# Side-chain replacements in a minibinder against a bacterial MarR-type protein

The target was a bacterial HTH marR-type domain-containing protein.

Target sequence: MTDTNQAPDTGAPLDSPTSEFCLRMARAWAALSRRLDSSLGSLHGISFADYQLLLSLQRAPGGRLRRVDLAEKLGLTASGVTRSLLPLEKIGLVGRQSDPRDARVGYAIITPAGSELVVNAGVVVHNVSRMLLGAPSREQIESTSTLLAQLGGNQ

Starting binder sequence: SEEEYRRRKSFRRSLFDNARYLAETGKMKVSPENKELFVQLFEEYKVDDDEVSLEELKEYLAKA

All structures and changes in binding described here were computed predictions, not laboratory measurements.

## S14M

S14, in the binder's first helix, only grazed target L43, H44 and N120. Relative to the parent sequence, S14M seemed to disfavor predicted complex formation. Methionine settled against target H44 and N120, but other side chains lost their packing with target L43 and V124, suggesting that the extra bulk shifted the binder.

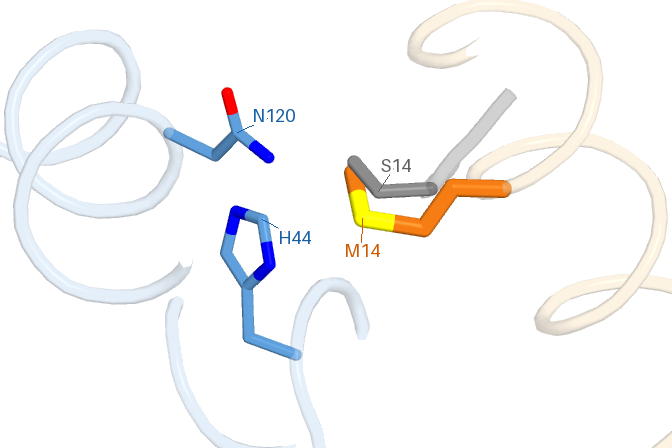
S14M beside target H44 and N120, with the old side chain gray, the new one orange and target residues blue. Dashes in these pictures mark polar contacts in a single prediction; only those that persist from model to model count as bonds in the text.

## N18D

Binder N18, a turn further along, lay against target L43 and hydrogen-bonded to its backbone. With N18D in place, the binder was predicted to fall far short of the parent sequence. No reliable pose emerged. Aspartate cannot donate a hydrogen bond as the amide can, which probably matters opposite backbone carbonyls.

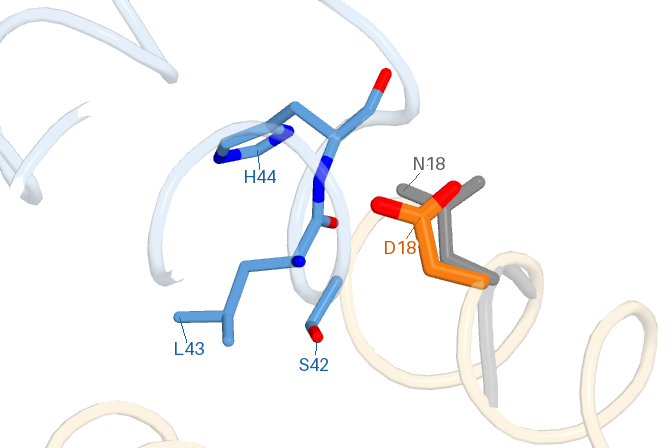
N18D overlaid on the parent's pose, near target S42, L43 and H44.

## S10N/S14A/L41W

Binder S10 hydrogen-bonded to target E116 and N120, S14 made only glancing contact, and L41, in the second helix, rested on target V124 and N127. On this prediction, the three replacements would make binding much weaker. The binder could not be placed with confidence. Tryptophan may have been too large, but its effect was not isolated.

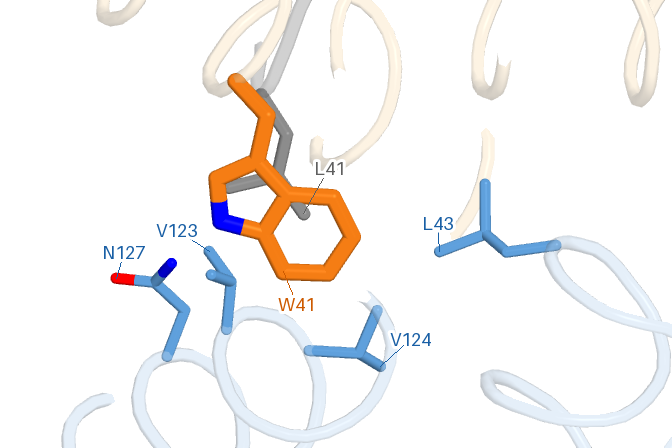
L41W among target L43, V123, V124 and N127.

## S14A

Alone, S14A removed the hydroxyl from the binder serine that brushed target L43, H44 and N120. It seemed to leave predicted complex formation essentially unaffected, and serine stayed. Alanine made the same faint contacts, so the hydroxyl looked dispensable, and the preceding loss more likely involved S10N or L41W.

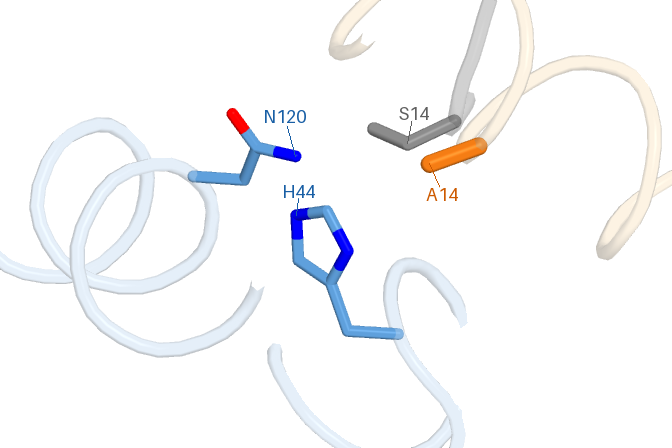
S14A beside target H44 and N120.

## N34T

N34, in the binder's second helix, hydrogen-bonded to target S38, S39 and S42, and to the S38 backbone. Carrying N34T, the modelled binder underperformed the parent sequence by a wide margin. Its placement was uncertain; the shorter, branched threonine presumably could not span this cluster of serines.

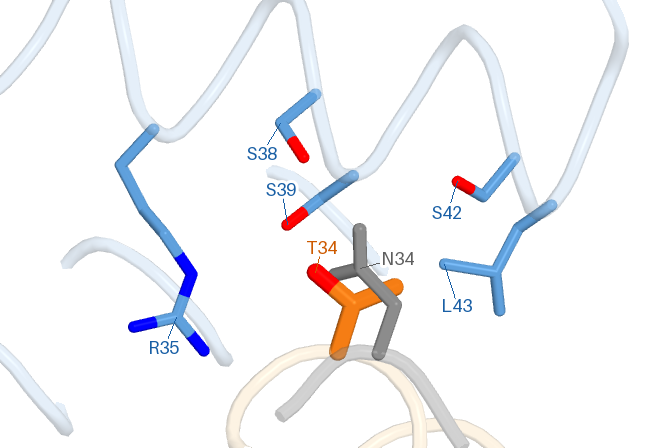
N34T near target R35, S38, S39 and S42.

## N34D

N34D gave the same serine-binding position a negative charge while preserving its shape. Predicted binding was about the same, and asparagine was retained. Aspartate bonded to the same target serines and formed a salt bridge with target R35. Losing the backbone bond, along with packing on target V124 and N127, may have offset that gain.

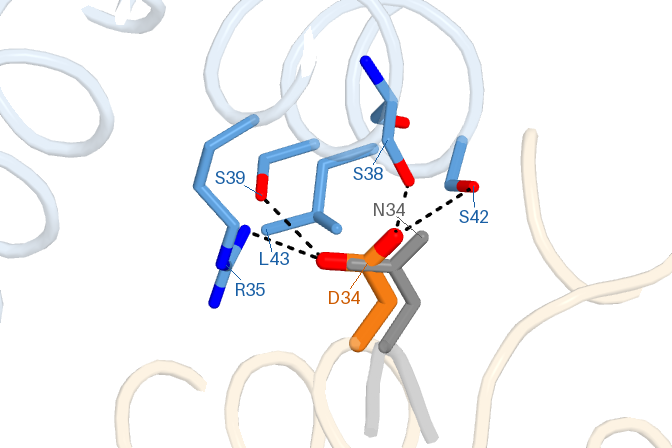
N34D near target R35, S38, S39 and S42.

## M28Q

M28, in a binder loop, leaned on target S42. Compared with the parent sequence, M28Q appeared to favor complex formation in the prediction, and it was carried forward. Glutamine hydrogen-bonded to the backbone of target G41, while binder L37 gained packing against target S39 and M131. The new bond, the altered seating or both could have helped.

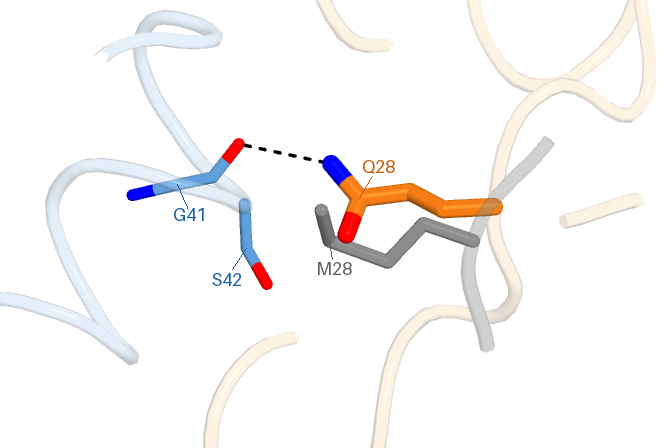
M28Q beside target G41 and S42.

## F11D

F11, in the binder's first helix, covered target N120, V123 and V124. With F11D, the binder was expected to do far worse than the new parent sequence. There was no dependable pose, consistent with the cost of putting a small, charged group against two valines.

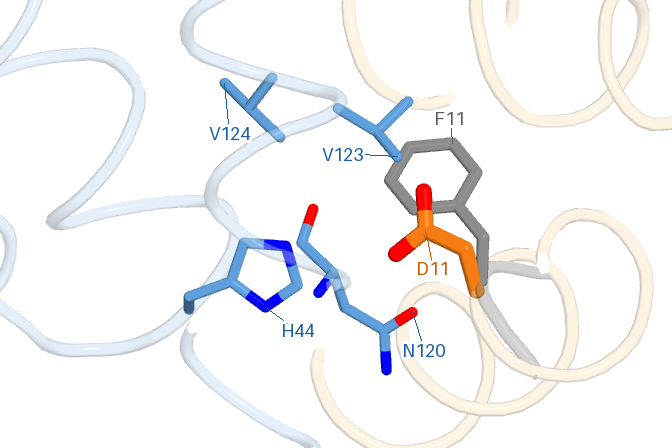
F11D overlaid on the parent's pose, near target N120, V123 and V124.

## N34F/F38Y/L41F

Along the binder's second helix, N34 now bonded to target R35, S38 and S42, F38 touched target S42 and L43, and L41 met target V124 and N127. By this prediction, the combined replacements would weaken binding. All three rings found packing, and binder Y38 bonded to the target S42 backbone. Binder F34, however, lost asparagine's hydrogen bonds, a plausible but unisolated cause.

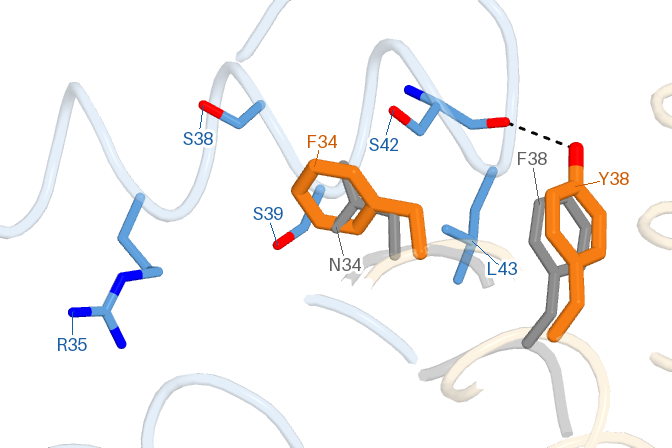
N34F and F38Y near target R35, S38, S39, S42 and L43.

## N18R/Q28M/F38Y

Binder N18 bonded to target H44 and the L43 backbone, Q28 bonded to the target G41 backbone, and F38 lay on target S42 and L43. Relative to the parent sequence, the combination seemed to favor predicted complex formation, and all three replacements were kept. Arginine bonded to the backbone of target G41 and S42 while lying along L43 and H44. Tyrosine added a bond to the target S42 backbone, and the restored methionine contacted target G41 and S42. Carbonyls near the end of this target helix probably welcomed the donors, though no single replacement could be credited.

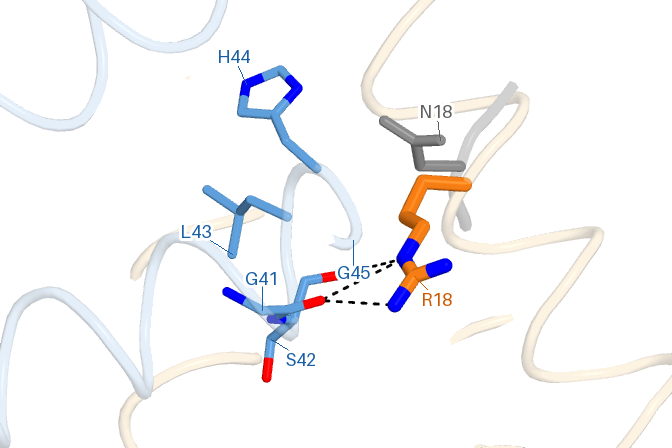
N18R beside target G41, S42, L43, H44 and G45.

## F11Q

F11Q put a neutral amide where the binder's ring covered target N120, V123 and V124. With it in place, the modelled binder greatly underperformed the parent sequence. Glutamine hydrogen-bonded to target N120 but left both valines, and binder S10 lost its hydrogen bonds. Polar contact apparently could not substitute for hydrophobic cover.

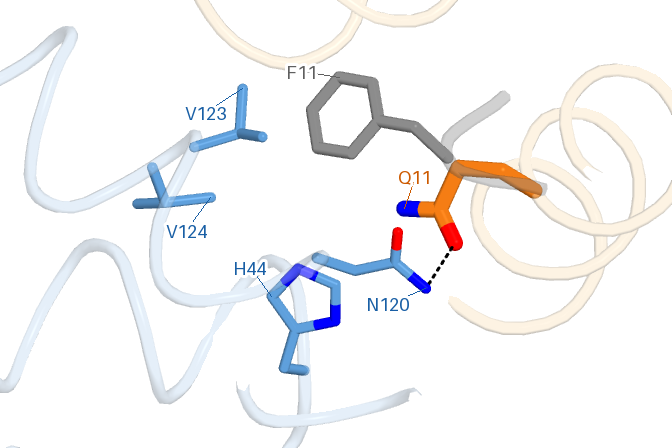
F11Q near target N120, V123 and V124.

## F11D/R18V/E44D

Binder F11 sat on the target valines, R18 engaged target G41 through H44, and E44, in the second helix, scarcely reached target N127. On this prediction, changing all three would make binding far weaker. No trustworthy pose resulted. F11D had been damaging alone and could have sufficed, although valine also lacks arginine's hydrogen-bond donors.

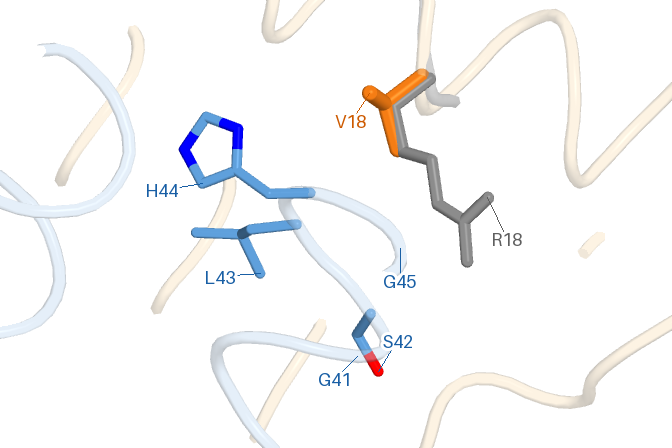
R18V overlaid on the parent's pose, near target G41 through G45.

## L15I

L15, in the binder's first helix, rested against target L43. L15I seemed to favor computed complex formation over the parent sequence and was carried forward. Isoleucine touched the same leucine, and binder N34 lost its bond to target S39, so the contacts did not explain the gain.

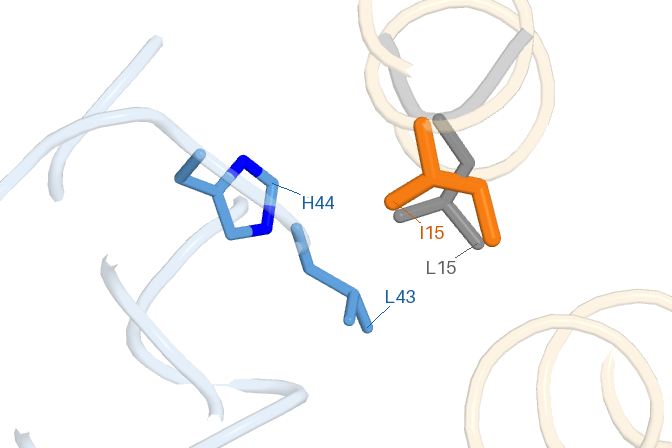
L15I beside target L43 and H44.

## F11A/S14D/I15V

This design altered three first-helix residues: F11 on the target valines, S14 skimming target L43, H44 and N120, and I15 on target L43. With these replacements, the binder was predicted to trail far behind the parent sequence. Its pose was unresolved. Shrinking two hydrophobic side chains while adding a charge between them probably undermined this face, but their shares could not be separated.

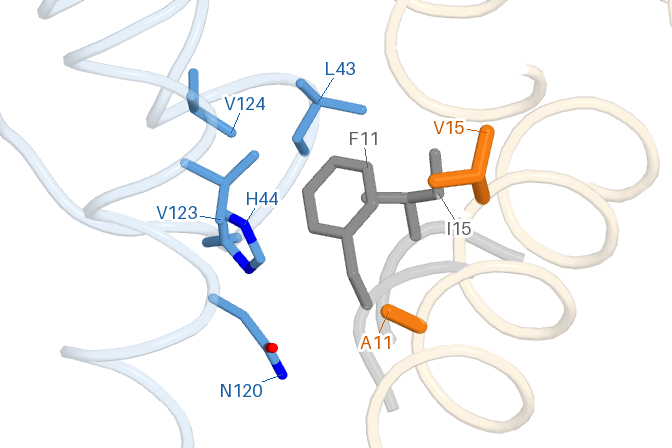
F11A and I15V near target L43, N120, V123 and V124.

## K58E

K58, in the binder's third helix, had no persistent contact with the target. As predicted here, K58E would make binding about the same, and lysine stayed. Glutamate likewise found no steady partner, presumably because the position lay outside the interface.

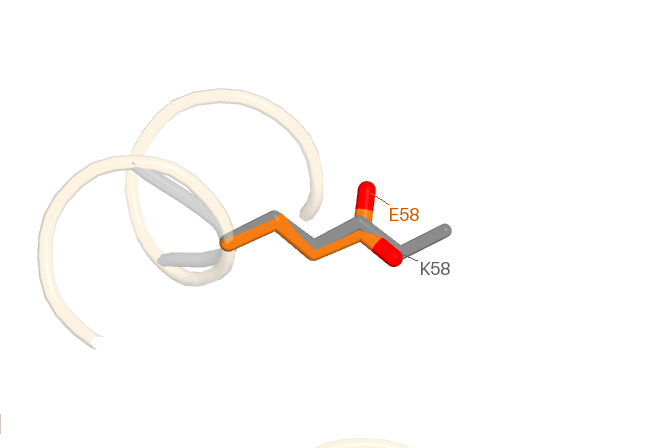
K58E, with no target residue close enough to be drawn.

## Y38M

Binder Y38 lay over target S42 and L43 and bonded to the S42 backbone. Relative to the parent sequence, Y38M seemed to disfavor predicted complex formation. Methionine kept only the contact with target L43, while binder I15 and R18 lost packing on target L43 and H44, respectively. Tyrosine probably both supplied a bond and steadied its neighbors.

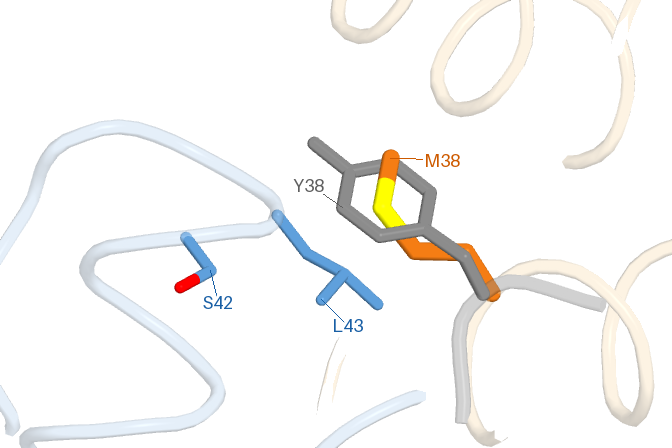
Y38M beside target S42 and L43.

## F11Y/I15L/E44K

Binder F11 covered target N120, V123 and V124, I15 met target L43, and E44 just reached target N127. With all three replaced, the modelled binder performed far below the parent sequence. Tyrosine packed only against target N120, and neither leucine nor lysine held a steady contact. The hydroxyl may have pushed the ring off the valines, but I15L also undid an earlier gain, and E44K was never tried alone.

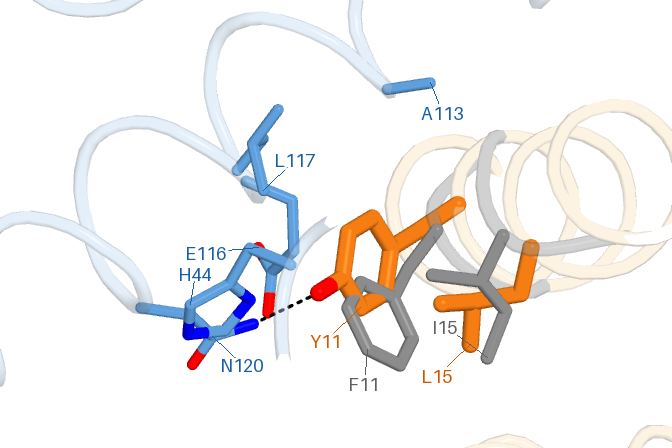
F11Y and I15L, with the parent overlaid on the new pose, near target H44, E116, L117 and N120.

## The final design: L15I/N18R/F38Y

The best design carried L15I/N18R/F38Y, with position 28 back to methionine. It was predicted to bind far better than the starting design, through a confidently modelled interface.

Final binder sequence: SEEEYRRRKSFRRSIFDRARYLAETGKMKVSPENKELYVQLFEEYKVDDDEVSLEELKEYLAKA

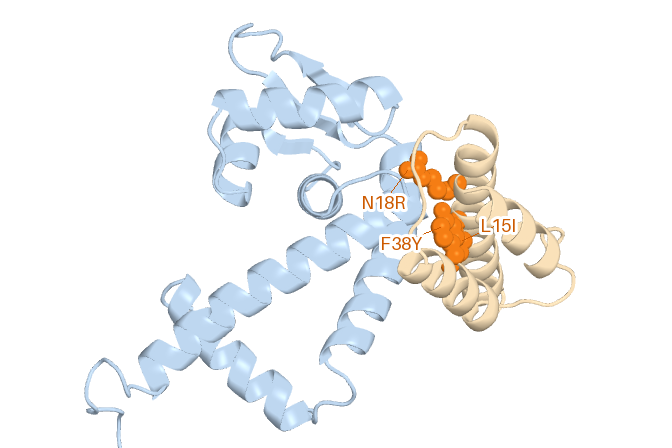
The final complex, with the target pale blue, the binder pale orange and the side chains changed by L15I/N18R/F38Y as orange spheres.

## What this target wants from a binder

The predictions favored hydrophobic cover on two neighboring target helices: phenylalanine at binder position 11 over target V123 and V124, and isoleucine at 15 against target L43. Binder L37, L41 and Y45 extended this surface, although none was varied alone.

Around it, they favored hydrogen-bond donors facing the backbone of target G41 and S42, supplied by binder R18 and Y38, which arrived together. Binder position 34 suited asparagine or aspartate against the target serines. Position 28 accommodated methionine or glutamine, with glutamine ahead in the only direct comparison. Binder S10 bonded to target E116 and N120, and binder E33 paired with target R35, though neither was tested separately.

The predictions argued against aspartate or glutamine at binder position 11, aspartate at 18, threonine at 34 and methionine at 38. Position 14 was best left small, as serine or alanine. Aromatic residues at 34 or 41, and alanine or tyrosine at 11, fared poorly only in combinations, so those cautions remained less certain.